# Nanobody substitutions against a Ciona intestinalis protein

The target is coiled-coil-helix-coiled-coil-helix domain-containing protein 7 from Ciona intestinalis.

Target sequence: MAGKKTTNYFNRDVNPCVEEQKESIACLEGNNYKKDKCNIPFANYQECVGFWKNVSRKRNQQGIQPAIPTLSEQEQIKRFLGDKLPYIALSDS

Starting nanobody (VHH), numbered sequentially along the chain: QVQLQESGGGLVQAGGSLRLSCAASGSIESFYYMGWYRQAPGKQREFVAISTSRGTRYAGSVKGRFTISRDNAKNTVYLQMNSLEPEDTAVYYCNVRLGSGRYWGQGTQVTVSA

Predicted starting complex, target first:
Amino acid sequence: MAGKKTTNYFNRDVNPCVEEQKESIACLEGNNYKKDKCNIPFANYQECVGFWKNVSRKRNQQGIQPAIPTLSEQEQIKRFLGDKLPYIALSDS
Amino acid sequence: QVQLQESGGGLVQAGGSLRLSCAASGSIESFYYMGWYRQAPGKQREFVAISTSRGTRYAGSVKGRFTISRDNAKNTVYLQMNSLEPEDTAVYYCNVRLGSGRYWGQGTQVTVSA
């Protein structure tokens, strides 16, 4: 990553799982912060994080940049996988 | 084990409407994610709509024409389909997330004739 990609700290803030994270937070807020009521959205968020970490790792190993996919690339991957995506996507495609 | 029963499919002329229902039964708990997918012949199953605690989300191809709603007391999700087009022809599947698993109904056929 070249010095011009220090602008990449803004790209580092691209979180493929923002909506899934918001859903888990909304569950906590709606359940008086009782974590055991929110296992389903927690699991979905963790599955999302794990999936995109694996995608980024594979892209990095193949020399593909940016390793964290862009929003357009994220949508292409989600559309390609369809129901094989290992989490329930909450962002629009 | 959870059982899902879809109903409401059928044959309709283009421009018409159908309402699909999916009732969940078995070991009943709050279903956090309930939604609809569809599969046309020779294609993979694709997302249509989902209901969550924060709201609803739709595939771009059905936005403005389809409306998902749910009745938590009955563990039932609905899909109101308006302005149907022949390209909406597919088997429609209910999907829920319960625990670590995703559960699918057997599907209901929707056929839209020109």
């Amino acid at each position: 990553m070249a010095g011009k990609k220090t602008t990449n700290y803004f790209n580092r803030d691209v979180n493929p799982c923002v909506e899934e994270q918001k859903e888990s937070i909304a569950c906590l807020e709606g359940n008086n912060y009782k974590k055991d009521k929110c296992n389903i959205p927690f699991a979905n968020y963790q599955e999302c994080v794990g999936f995109w970490k694996n995608v980024s790792r594979k892209r990095n190993q193949q020399g593909i940049q940016p390793a964290i996919p862009t929003l357009s690339e994220q949508e292409q991957i989600k559309r390609f996988l369809g129901d094989k995506l290992p989490y329930i996507a909450l962002s629009d495609s | 084990q959870v059982q899902l029963q879809e109903s409401g499919g059928g044959l309709v002329q283009a421009g018409g409407s159908l309402r699909l229902s999916c009732a969940a039964s078995g070991s009943i708990e709050s279903f956090y994610y309930m939604g609809w997918y569809r599969q046309a012949p020779g294609k993979q199953r694709e997302f249509v709509a989902i209901s969550t605690s924060r709201g609803t989300r739709y595939a771009g191809s059905v936005k403005g024409r389809f409306t998902i709603s749910r009745d938590n007391a009955k563990n039932t999700v609905y899909l109101q389909m308006n302005s149907l087009e022949p390209e909406d022809t597919a088997v429609y599947y209910c999907n829920v997330r319960l625990g670590s698993g995703r559960y699918w109904g057997q599907g209901t056929q929707v056929t839209v004739s020109a």

All structures and effects on binding here are a structure prediction model's presumably sensible guesses, not measurements.

## The CDR loops and the target's helices

What happens when the binder changes from R to Y at position 54 and from R to E at position 97?

The variant ranks worse than the starting design, which remains the template, the best design so far. In the template, R54 in CDR2 forms a salt bridge with target E19, while R97 in CDR3 pairs with target E47 and hydrogen-bonds to target N44. The variant has no reliable pose. An acid facing E47 could be unfavorable, but neither substitution is tested alone here.

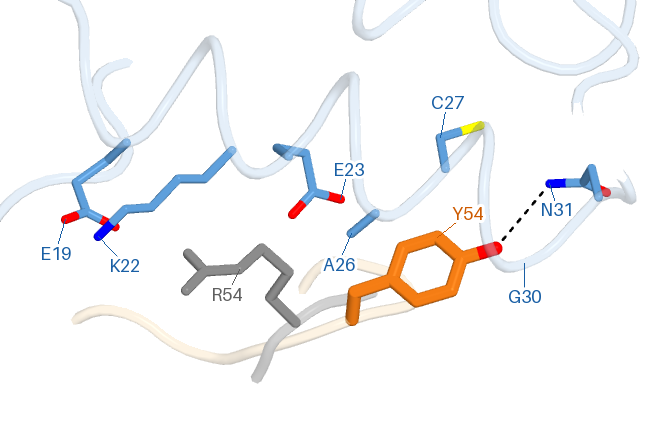
R to Y at position 54, with the old side chain in gray, the new one in orange and target residues, including E19, K22, E23 and A26, in blue. These views use one predicted model apiece and draw its polar contacts as dashes; the description keeps to bonds found in a majority of the models.

How does the binder fare with Y to W at position 33 and R to G at position 102?

Predicted binding is weaker. The template's Y33 in CDR1 rests against target I40, P41, N44, I88 and L90, a mostly nonpolar patch spanning helix and loop. Binder R102 in CDR3 also leans on I88. Tryptophan may be too bulky, and glycine has no side chain to pack, although the variant's placement is too uncertain to check either idea.

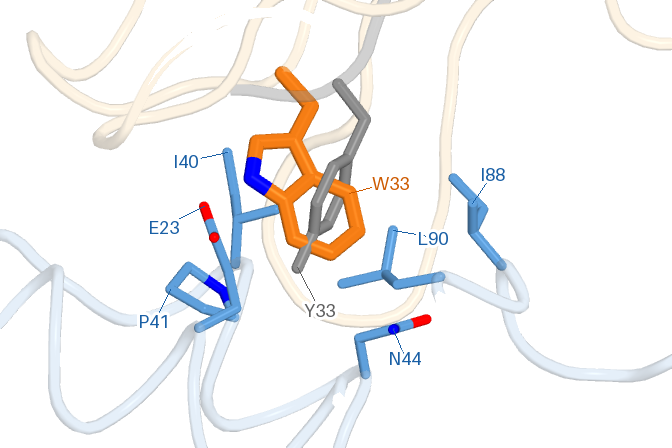
Y to W at position 33, among target E23, I40, P41, N44, I88 and L90.

What about Y to K at position 32 together with I to V at position 50?

This pair is predicted to be harmful. Binder Y32 in CDR1 hydrogen-bonds to target E23 and lies against target C27, I40 and P41, whereas binder I50 in CDR2 only grazes target I88. No dependable pose emerges for the variant. Losing the ring seems the likelier cause, since it has more contact to give up.

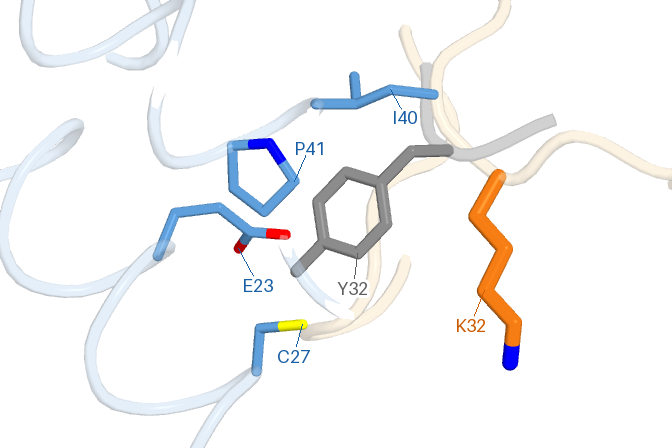
Y to K at position 32, beside target E23, C27, I40 and P41.

What follows from Y to S at position 33 and S to Y at position 53?

The variant ranks far worse. Serine is too short to cover the patch under binder Y33, and tyrosine replaces the small S53 of CDR2, which hydrogen-bonds to target E23 through both backbone and side chain. Both sites may suffer, though the new contacts cannot be assigned with confidence.

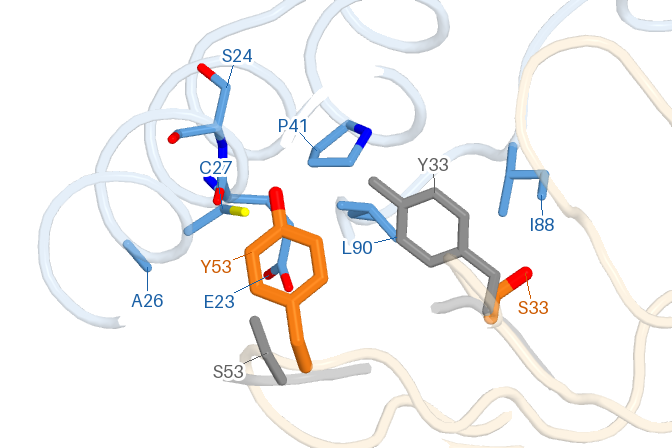
Y to S at position 33 and S to Y at position 53, with the variant laid onto the earlier design's pose near target E23, C27, P41, I88 and L90.

What does I to Y at position 50 do by itself?

The predicted effect is negative. Binder I50 makes only glancing contact with target I88, and the tyrosine variant has no trustworthy pose, so the contacts do not explain the result. Perhaps the larger ring crowds its neighbors.

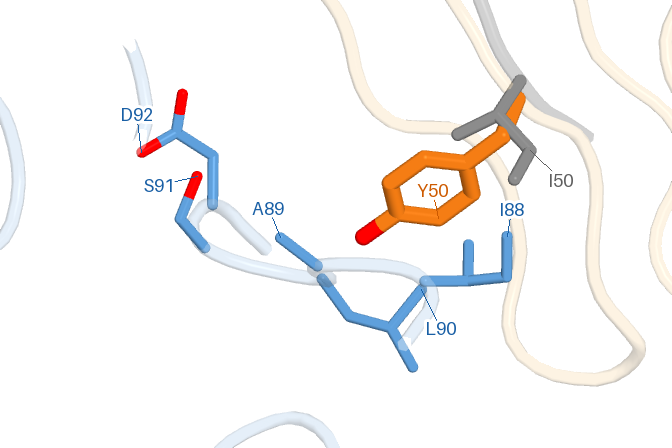
I to Y at position 50, next to the target loop from I88 to D92.

How do Y to I at position 32 and L to T at position 98 compare with the template?

They are predicted to be harmless, ranking about the same, and are not carried forward. Binder I32 still packs against target I40 but gives up tyrosine's contacts with target E23, C27 and P41. Position 98 in CDR3 only brushes I40 with either residue. Elsewhere, binder Y33 loses target L90 and binder R97 loses its hydrogen bond to target N44. New contacts from binder I50 to target I88 and from the binder's R54 backbone to E23 may compensate.

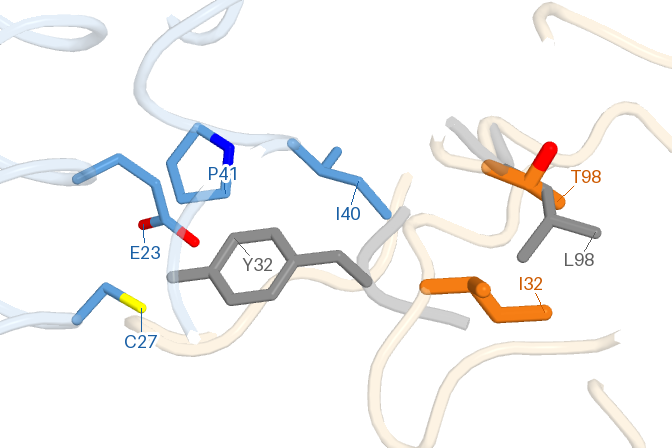
Y to I at position 32 and L to T at position 98, with target E23, C27, I40 and P41.

What is the effect of Y to K at position 33 alone?

Predicted binding is much weaker. The template's ring sits among target I40, P41, I88 and L90, and with lysine the binder cannot be placed reliably. A flexible, charged side chain is probably a poor match for this nonpolar surface, because burying a charge means stripping away its water.

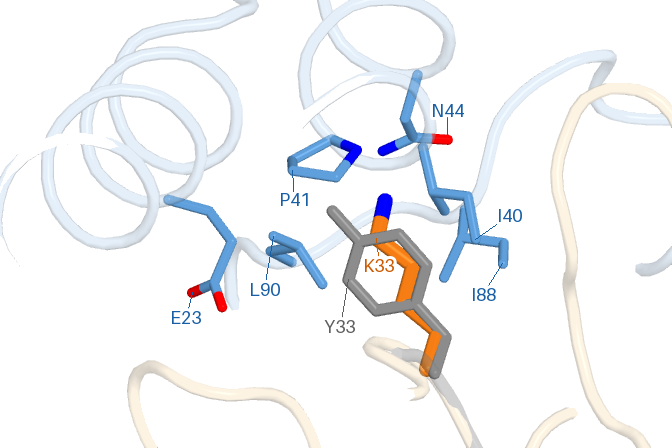
Y to K at position 33, with the variant superimposed on the earlier design's pose near target I40, P41, N44, I88 and L90.

What comes of R to G at position 54 with L to D at position 98?

The variant ranks better and becomes the template. Binder R54 had a salt bridge to target E19 and lay along target K22, E23 and A26, while glycine merely skims E23 and A26. Binder D98, like the leucine, hardly meets target I40.

The new contacts appear in the framework: binder Y37 hydrogen-bonds to the backbone of target A89, binder Q44 meets target R79, and binder F47 meets target S91. Binder R45 loses its salt bridge to target D83. Removing the long arginine may let the nanobody settle differently, although D98 could also contribute.

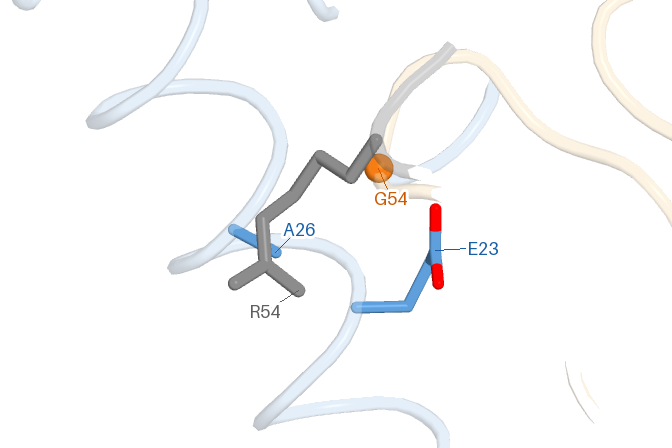
R to G at position 54 near target E23 and A26, with the old binder laid onto the new pose.

How does this template respond to Y to S at position 32 and Y to I at position 33?

The predicted effect is strongly negative. Both CDR1 rings are gone, and no credible pose takes the place of their contacts around target E23, I40 and I88. Isoleucine keeps position 33 nonpolar, so shape may matter too, but the change at position 32 clouds that inference.

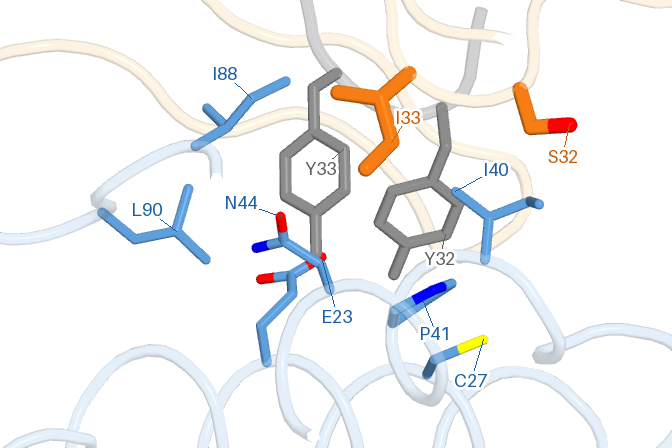
Y to S at position 32 and Y to I at position 33, facing target E23, I40, P41, I88 and L90.

## CDR3 and the surface around target I88

What happens with R to A at position 97?

This substitution is predicted to be helpful, and it joins the template. Arginine packed against target I40, N44 and I88, with a hydrogen bond to N44 and a salt bridge to target E47. Alanine keeps only the I88 contact. Binder Y32 also loses target C27, and binder Y37 and R102 lose hydrogen bonds to the target backbone.

These losses do not explain the improvement. One possibility is that confining a long, charged side chain costs more than its interactions return.

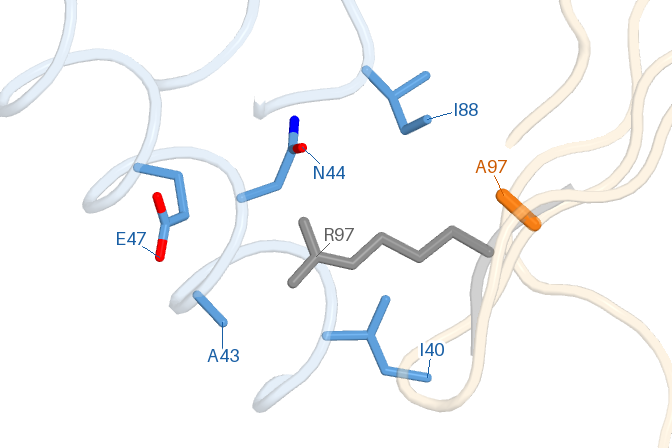
R to A at position 97, with target I40, A43, N44, E47 and I88.

Where do S to P at position 53 and R to Q at position 102 leave the design?

Predicted binding is stronger, and both substitutions pass into the template. By now binder S53 only grazes target E23 and C27, and proline similarly grazes E23. Binder Q102 rests on target I88 as arginine did. The contacts offer little explanation. Proline may stiffen CDR2, or a neutral side chain may suit I88 better, and the two effects cannot be separated.

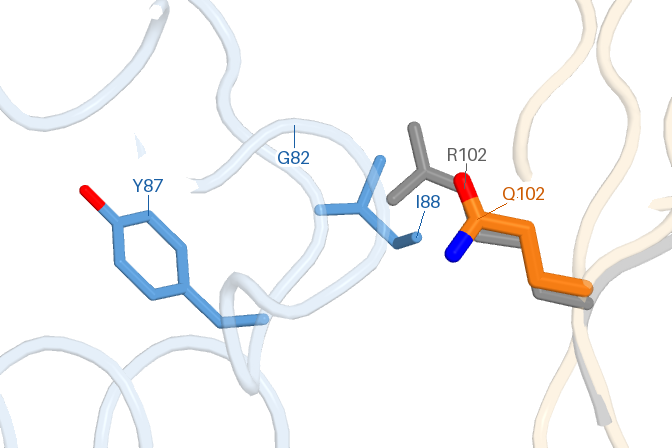
R to Q at position 102, near target G82, Y87 and I88.

## CDR2 and the rim of the interface

What does A to P at position 59 do?

It is predicted to be very harmful. Either residue makes only slight contact with target D92, but backbone hydrogen bonds vanish between binder G60 and D92 and between binder F47 and target S93. Binder A97 also leaves target I88, while binder R45 gains packing against target D83. Proline restricts backbone geometry and has no amide hydrogen, so it may distort the end of CDR2 where it meets the target's tail.

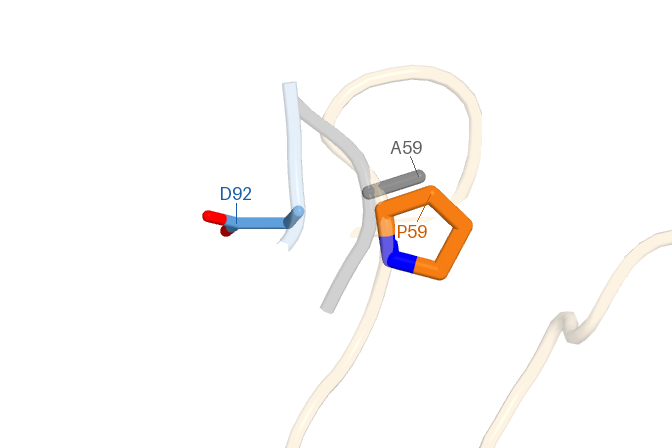
A to P at position 59, beside target D92.

And E to S at position 29?

The predicted effect is neutral, and the template keeps E29. Neither residue at this CDR1 position makes lasting contact with the target, which probably explains why removing the charge matters so little.

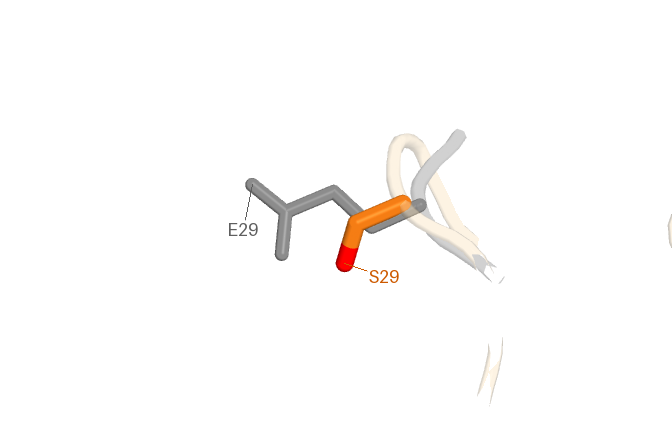
E to S at position 29, with no target residue close enough to be drawn.

How does a variant with R to E at position 57 and Y to L at position 58 rank?

It ranks far worse. In the template, R57 of CDR2 forms salt bridges with target E19 and E23, hydrogen-bonds to the E19 backbone and lies against target L90. Binder Y58 scarcely reaches target D92. The variant's pose is uncertain, but repulsion between the new glutamate and the acidic helix is a plausible cause, with a contribution from L58 still possible.

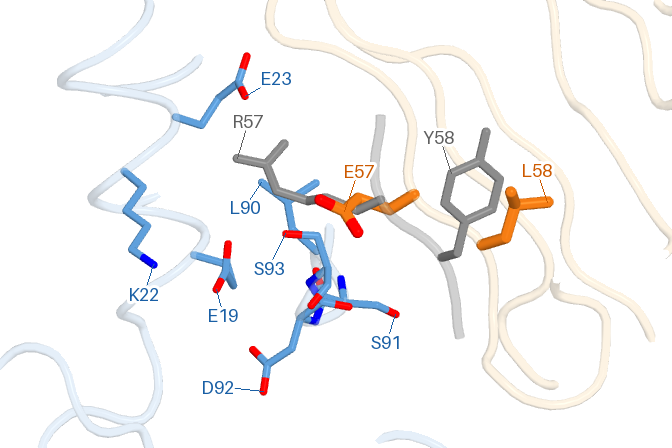
R to E at position 57 and Y to L at position 58, with target E19, E23, L90 and D92.

What results from I to T at position 50 and G to H at position 54?

Predicted binding is weaker. Binder position 50 packs against target L90 either way, though threonine is more polar. Histidine trades the backbone hydrogen bond from binder G54 to target E23 for packing against target E23, A26 and C27, and binder F47 loses its bond to target S93. Added bulk against the helix may shift the binder, although threonine could share the blame.

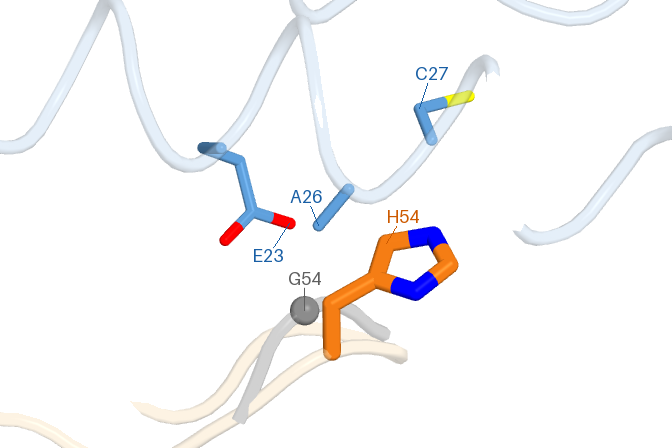
G to H at position 54, against target E23, A26 and C27.

What if G to R at position 54 brings back the starting residue?

The predicted effect is strongly negative. Like histidine, arginine lies against target E23, A26 and C27 and lacks glycine's backbone bond. It does not recover its original salt bridge with target E19. Hydrogen bonds also disappear from binder R57 to E19, from binder F47 to target S93 and from binder G60 to target D92. This lone substitution suggests that a large side chain here upsets the template's fit well beyond its own neighborhood.

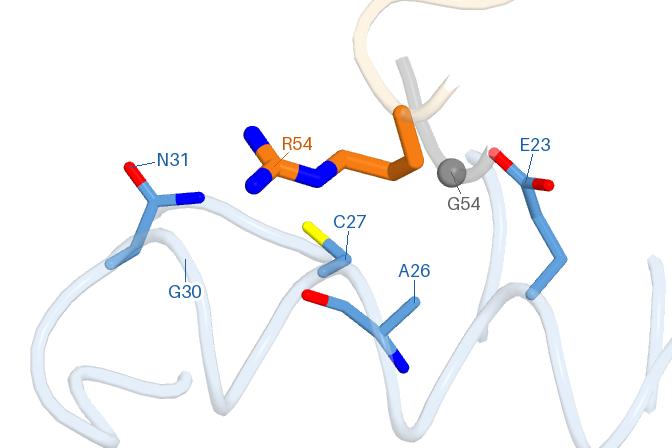
G to R at position 54, with target E23, A26, C27, G30 and N31.

## CDR1 and the patch between helix and loop

How does Y to L at position 33 affect the binder?

Predicted binding is far weaker. The template's Y33 touches target I40, N44, I88 and L90, while the leucine variant finds no convincing pose. Hydrophobicity alone appears insufficient, and the site may need tyrosine's reach, flat ring or hydroxyl.

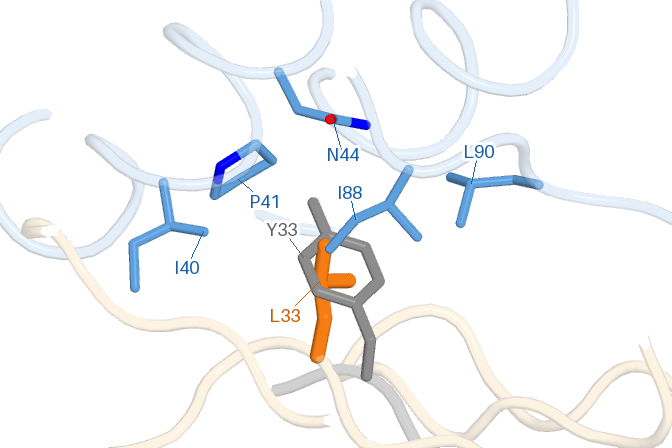
Y to L at position 33, among target I40, P41, N44, I88 and L90.

What about Y to R at position 32 combined with Y to P at position 33?

The pair is predicted to be very harmful. Binder Y32 had hydrogen-bonded to target E23 and covered target I40 and P41, next to the patch under binder Y33. The new contacts are uncertain. Losing both rings probably removes much of the packing, and proline may also bend the loop.

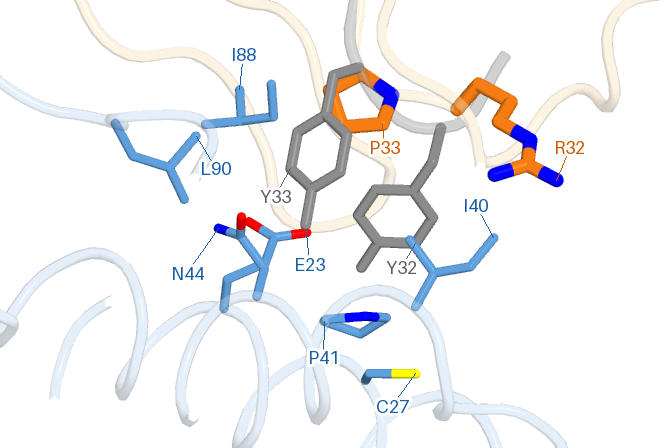
Y to R at position 32 and Y to P at position 33, with the variant laid onto the earlier design's pose near target E23, I40, P41, I88 and L90.

What does Y to D at position 33 do?

The variant ranks far worse and has no reliable pose. Aspartate is short and charged, so it probably cannot replace tyrosine's packing against target I40, I88 and L90. Together with the lysine variant, this suggests that neither charge suits the site.

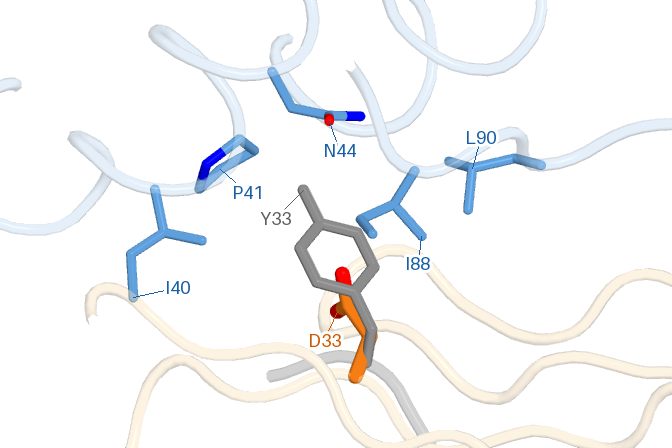
Y to D at position 33, with the variant superimposed on the earlier design's pose near target I40, N44, I88 and L90.

## The interface as a whole

The best design ranks far better than the start, and its predicted interface is confident. It carries S to P at position 53, R to G at position 54, R to A at position 97, L to D at position 98 and R to Q at position 102.

Final sequence: QVQLQESGGGLVQAGGSLRLSCAASGSIESFYYMGWYRQAPGKQREFVAISTPGGTRYAGSVKGRFTISRDNAKNTVYLQMNSLEPEDTAVYYCNVADGSGQYWGQGTQVTVSA

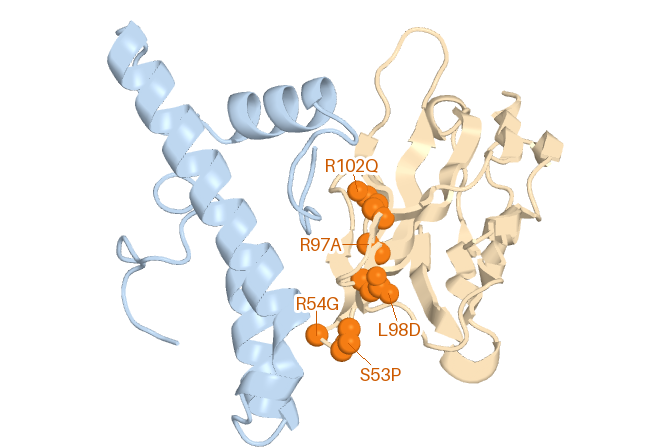
The whole final complex, with the target in pale blue, the binder in pale orange and side chains that differ from the start as orange spheres.

The predictions favor tyrosine at binder position 33, spanning target I40, N44, I88 and L90. Lysine, leucine and aspartate each rank far worse there, and no paired variant replaces it successfully. Binder Y32 links target E23 to the same patch. Isoleucine at 32 is tolerated in one pairing, while variants with polar or charged replacements rank worse, always alongside another substitution.

At the acidic helix bearing target E19 and E23, the predictions favor positive charge from binder R57, a hydrogen bond from binder T52 and glycine at 54, with proline accepted at 53. Near target I88, they favor a small alanine over arginine at binder position 97. Binder P53, D98 and Q102 arrive in paired substitutions, so their individual value is unknown.

The modelled interface also extends along the target's C-terminal stretch, where binder Q44, W104 and I50 meet target R79, D83 and L90, respectively, and binder F47 and G60 make backbone hydrogen bonds to the tail. The predictions favor preserving this fit and avoiding bulk at binder position 54, tyrosine at 50, proline at 59 and probably an acid at 57.